Engineer: The target is adenosylmethionine decarboxylase from a Thermodesulfobacteriota bacterium.

Target sequence: MEGKTLLVNIYNVLPELLSSDEIVKLLLIRTIEAADMTPVLHTLQIAHFPIPVKDKGFRGEYGLSAGIVLIESHVYIHTWPEKNYMRYEMSSCKDFGEKKVLNVLKTILGNKIKIEYQAIPWEIKNE

Starting minibinder: QTMTLEELKKRFRESYERFKKNRDNDKDAARQFIELARIYSDEYEKISGDEEAEIYFFAAVIQ

Here is the predicted structure of the unmutated complex.
């Protein structure tokens, strides 16, 4: 059985988007749909992390770490509003359209973002 | 008095479309959408009584 993990670095993101539970939930759900995956909805979790004091330009907002379990594996997001940056990770034992996922990220986060990504294949060995 | 689920979906979809159109050129567009999304999600949860309602709401509305 083969699978892959899509790892995405996203730069130039408005900090307000990176500190919002609602935007992160939107990113998770829309990318899951674009990838034709099946979320286990009650597993959604979001944690808030305080931004370091030296980066106080963000009026005390928090970074977010959020994820949801899929039938096919998982999706996870971690944000750094003070750096205008986030990571997005989707792992699945089912193939999916990477560009469809990336297009959703750009559609929600705006046309000014810069995306760097890689897909890492993995394998469940048969006996 | 109480908004129907279909009216909530319509308003949320409309606010999402405004957000997509304006976010690059209007610094308040993101804040406005975030606030509306919270309001609509809270109202949806009250109407449905379902803890997972917020995620279903997002999934159903913005296809």

Analyst: All structures here are models, and every statement about binding is a prediction drawn from them, not a measurement.

Engineer: What do D24S and Q63D do to the binder?

Analyst: Predicted binding is weaker, and the variant has no reliable placement on the target. Binder loop residue D24 hydrogen-bonds to the target's N111 and K112, while Q63, at the binder's tip, only grazes target R30. Losing aspartate's charge may weaken that loop attachment, but the two changes can't be separated.

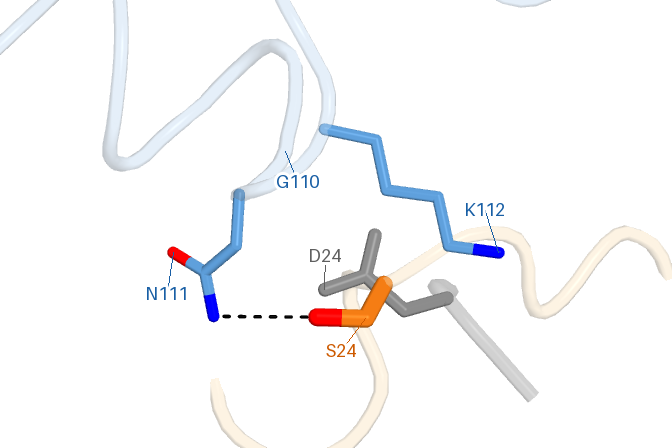
D24S near target G110, N111 and K112, with the old side chain gray, the new one orange and target residues blue. Throughout, dashed lines are the polar contacts of just the one model drawn; some don't hold up in repeat predictions, and the text doesn't count them.

Engineer: And Y16I with Q63H?

Analyst: Computed binding goes down sharply, with no dependable docking. Y16, on the binder's first helix, rests against target L26, and a shorter, branched isoleucine may not replace its ring. Histidine's effect at the tip is unclear.

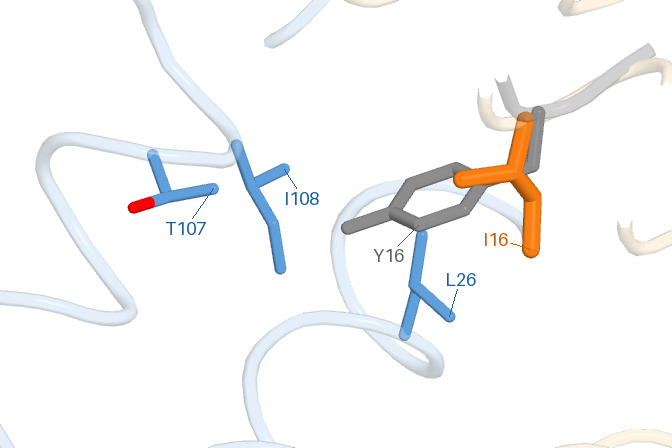
Y16I beside target L26, T107 and I108.

Engineer: What about R23L and F58S?

Analyst: That variant is a far poorer predicted binder, and its position is uncertain. In the first helix, R23 hydrogen-bonds to the backbone of target T107 and touches I108 and G110. Leucine's side chain cannot make that bond. In the third helix, serine removes the ring lying against target E22 and K25. Either loss could matter.

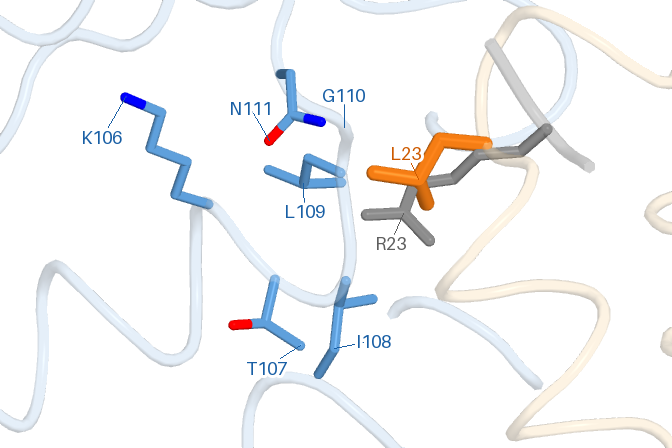
R23L near target residues K106 through N111, with the variant overlaid on the earlier pose.

Engineer: Suppose the third helix takes F58Q and A59Q.

Analyst: Predicted binding is much weaker, without a trustworthy arrangement. Glutamine replaces the F58 ring with a polar amide, and adds bulk where A59 just reaches target I29 and E33. Lost nonpolar contact and crowding are both plausible.

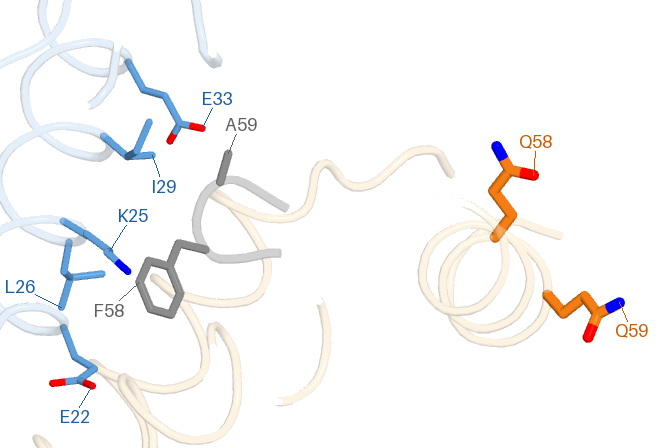
F58Q and A59Q near target E22, K25, L26, I29 and E33, overlaid on the earlier pose.

Engineer: How do F33S and E52D fare?

Analyst: The variant is predicted to bind far more weakly, and no clear binding mode emerges. F33, on the second helix, covers target I23 and L26, hydrophobic residues that serine would probably leave exposed. Aspartate also shortens the third-helix side chain that meets target H42.

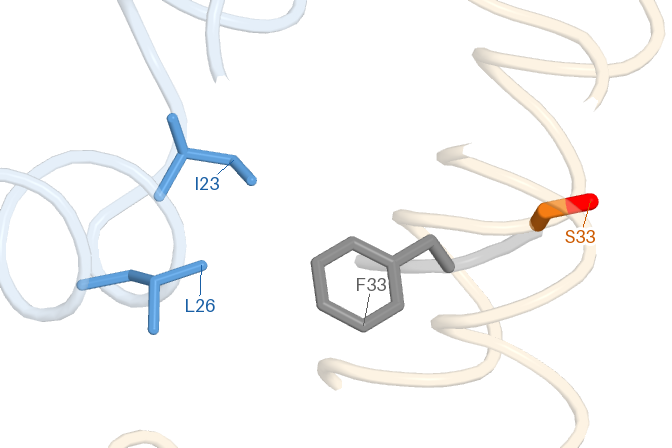
F33S beside target I23 and L26.

Engineer: What happens with Y16F and I34V?

Analyst: Computed binding goes up, making this the current lead. Without the hydroxyl, the ring at 16 contacts target T107 and I108 instead of L26. The smaller V34, on the second helix, keeps target E16 and S20 and trades I23 for L17. Binder A30 gains target L14, although F33 loses L26 and D24 loses its bond to the N111 backbone. Both changes trim a side chain while keeping it hydrophobic, which may let the helices settle more closely.

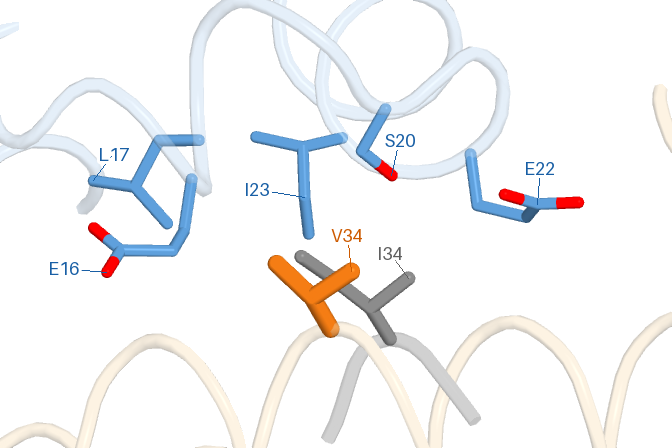
I34V among target E16, L17, S20, E22 and I23.

Engineer: On that lead, what about I55F and F58V?

Analyst: Predicted binding is far weaker. On the third helix, F55 keeps target I29 and L41, gives up K25 and reaches L44 and I68. V58 keeps L26 but loses E22, and binder R23 loses a hydrogen bond to the I108 backbone. Reaching more hydrophobic residues at one spot apparently doesn't guarantee a better overall fit.

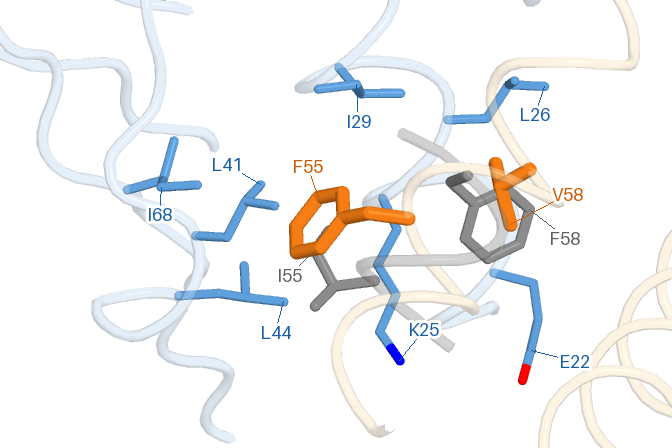
I55F and F58V with target E22, K25, L26, I29, L41, L44 and I68.

Engineer: And F12M with A30G?

Analyst: This is a much poorer predicted binder, with no convincing placement. Glycine removes the second-helix methyl group nestled against target L14 and L17, and tends to destabilize helices. F12, on the first helix, only brushes target L26, so any cost of methionine there might lie within the binder's fold.

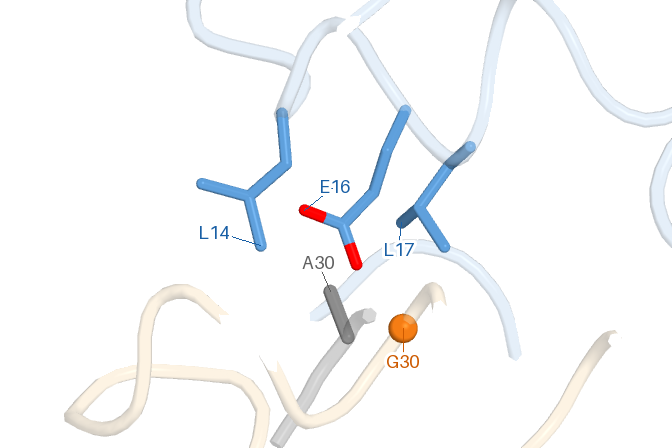
A30G near target L14, E16 and L17.

Engineer: What do F58L and I62F give?

Analyst: Computed binding goes down. L58 holds target E22 but loses L26. Near the end of the third helix, F62 adds L26 and I108 to isoleucine's contact with target R30. Binder F19 and N25 gain contacts too, but R23 loses its hydrogen bonds to the T107 and I108 backbone, along with its G110 contact. That loss may outweigh the added packing.

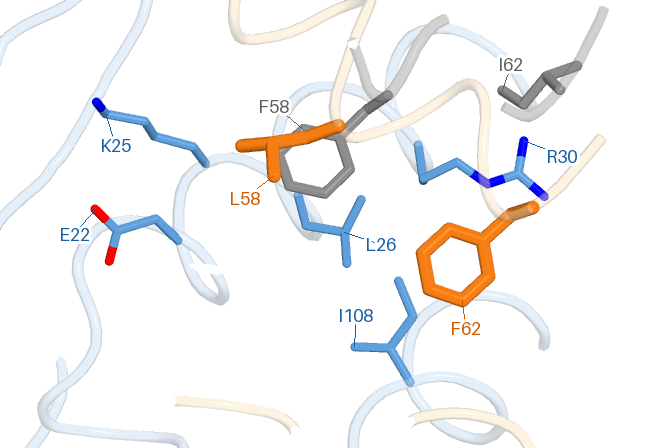
I62F and F58L near target E22, K25, L26, R30 and I108, with the old binder overlaid on the new pose.

Engineer: How about R23M and A30H?

Analyst: Predicted binding drops steeply, and the docking is unresolved. Methionine has much of arginine's length but none of its side-chain donors for the target's backbone carbonyls. Histidine puts a polar ring where alanine fits against target L14 and L17, probably crowding them.

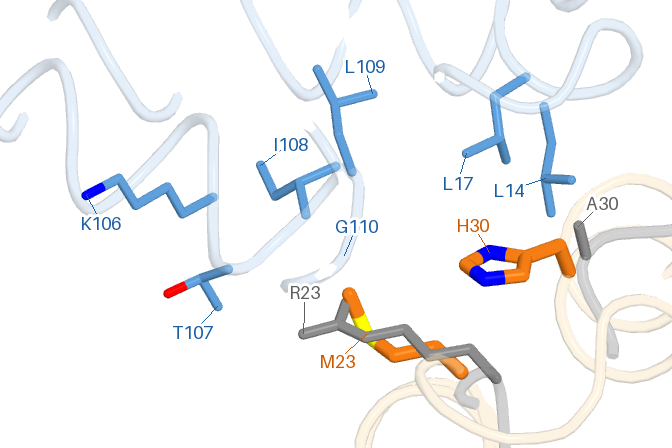
R23M and A30H with target L14, L17 and K106 through G110.

Engineer: What follows from F12Q and V34E?

Analyst: The variant is predicted to bind much more weakly and has no well-defined position. V34 sits against target E16, L17 and S20, so glutamate would bring a negative charge beside both an acid and a leucine. Glutamine at 12 also replaces a ring that may support the fold.

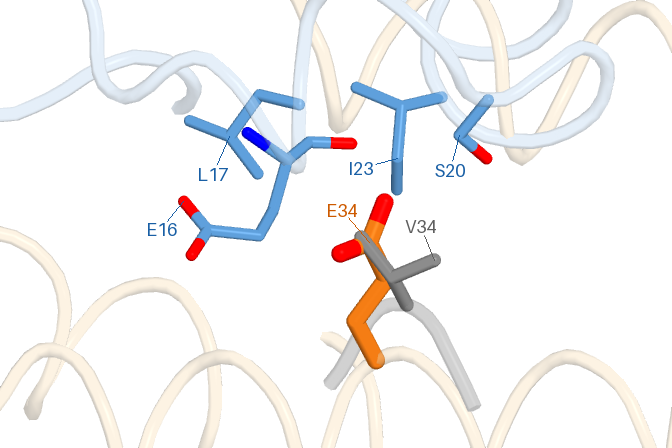
V34E near target E16, L17, S20 and I23, overlaid on the earlier pose.

Engineer: What about R23Q and D24E together?

Analyst: It is a poorer predicted binder. Q23 hydrogen-bonds to the backbone of target N111, giving up arginine's hold on T107, I108 and G110. E24, like the aspartate in this lead, hardly engages the target. Binder F19 and F33 gain contacts, but A30 and I62 lose theirs, and D42 approaches the like-charged target E22. The new bond seems an inadequate substitute.

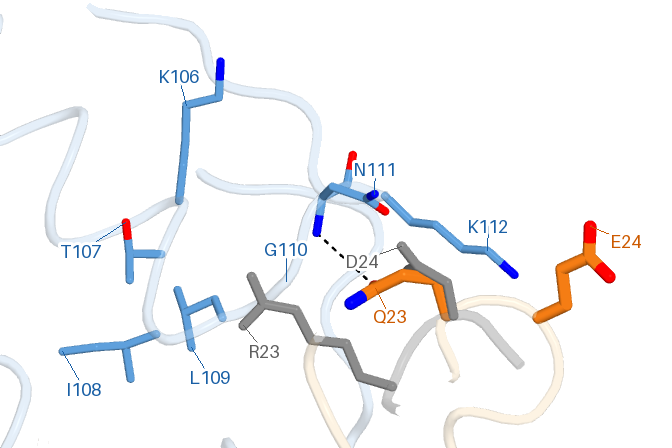
R23Q and D24E beside target residues K106 through K112.

Engineer: And R23Q paired with F12L?

Analyst: Computed binding falls a long way. Q23 touches target N111 without a hydrogen bond, and L12 loses the faint L26 contact. Again binder A30 comes away from L14 and L17, and I62 from target R30. Those shared losses suggest arginine helps seat the whole binder, though R23Q never appears alone.

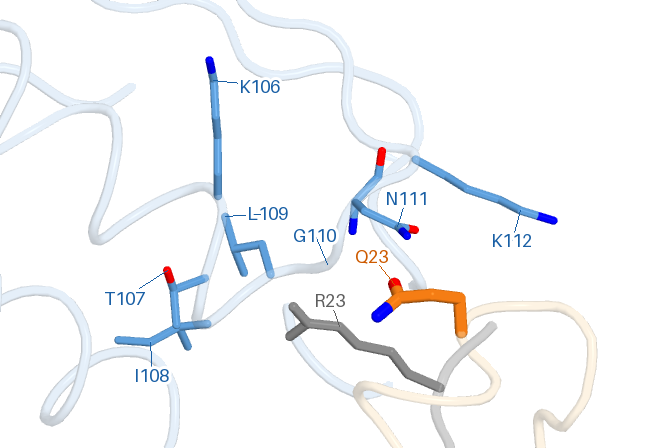
R23Q beside target residues K106 through K112.

Engineer: What do Q32E and V61A do?

Analyst: Predicted binding is much stronger, and this becomes the current lead. Neither position, on the second and third helices respectively, steadily touches the target before or after. Elsewhere, binder F19 gains target L14, A30 gains E16 and S41 gains E22, while E54 loses its salt bridge to K25. An indirect adjustment of the helices is possible, but the contacts don't explain so large a gain.

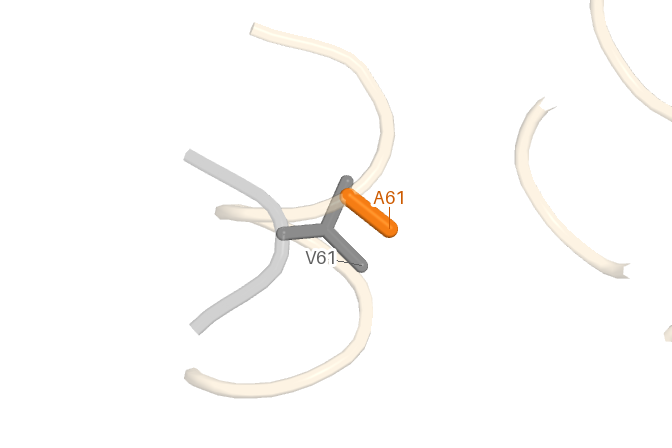
V61A, with the old binder overlaid on the new pose and no target residue close enough to draw.

Engineer: From there, how do K27A and F58D fare?

Analyst: The variant is predicted to bind far more weakly. Loop position 27 makes no lasting target contact either way, and D58 loses phenylalanine's now marginal touch on L26. The binder shifts, with F16 reaching L26 and D24 bonding to N111 but leaving K112, while F19 and A30 lose L14. Aspartate favors helices poorly and might be repelled by target E22, though K27A could also contribute.

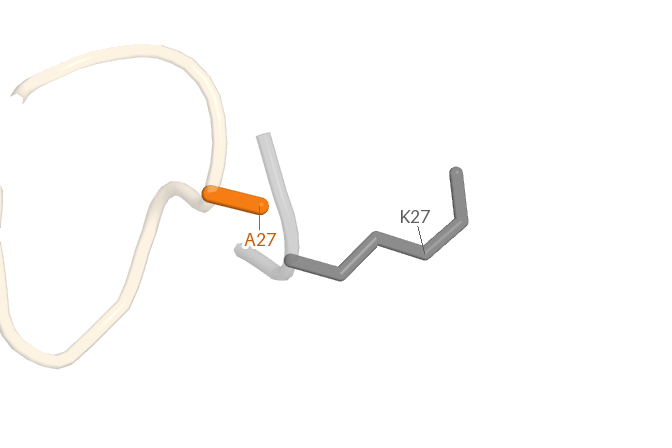
K27A, with no target residue close enough to draw.

Engineer: What about R31F and I55L?

Analyst: Computed binding goes up, so both changes carry forward. On the second helix, R31 sits near the target's likewise positive R59. Phenylalanine removes that likely repulsion and lies against R59 and E16. L55 keeps target K25 and I29 and exchanges L41 for L44. Binder E52 gains a hydrogen bond to the H42 backbone, while F19 loses L14, A30 loses E16 and Y56 loses P39. Either change could account for the gain.

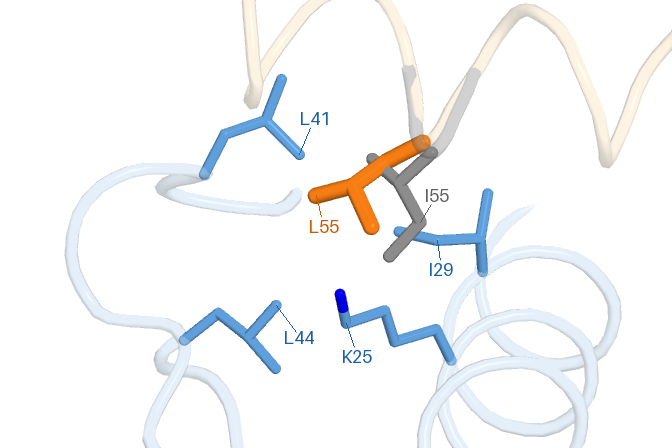
I55L among target K25, I29, L41 and L44.

Engineer: Which design comes out best overall?

Analyst: That one, carrying Y16F, R31F, Q32E, I34V, I55L and V61A. It is predicted to bind far more tightly than the start, with a confidently modeled interface.

Final sequence: QTMTLEELKKRFRESFERFKKNRDNDKDAAFEFVELARIYSDEYEKISGDEEAELYFFAAAIQ

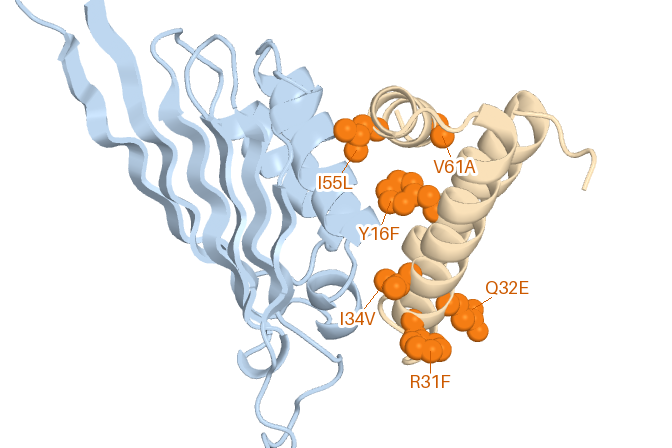
The final complex, with the target pale blue, the binder pale orange and side chains that differ from the start as orange spheres.

Engineer: So what does this target want from a binder?

Analyst: The predictions favor broad hydrophobic contact secured by a few hydrogen bonds, though paired changes make each position's role an inference. Binder R23 supplies long-reaching donors to the backbone of target T107 and I108, and E52 bonds to the H42 backbone. Aromatic rings suit binder 16 against I108, 19 against L17, 33 against I23, and 31 against E16 and R59. Small nonpolar A30 and V34 fit the L14 and L17 patch, while L55, Y56 and I62 cover the surface formed by target L26, I29, L41 and L44.

The predictions also favor keeping F12 and F58 despite their sparse contacts, since every variant replacing either fares worse, and retaining E32 with A61 away from the interface. They argue against replacing R23, putting glycine or bulk at 30, placing an acid at 34 or 58, and adding large rings at 55 or 62 at the expense of R23's hydrogen bonds.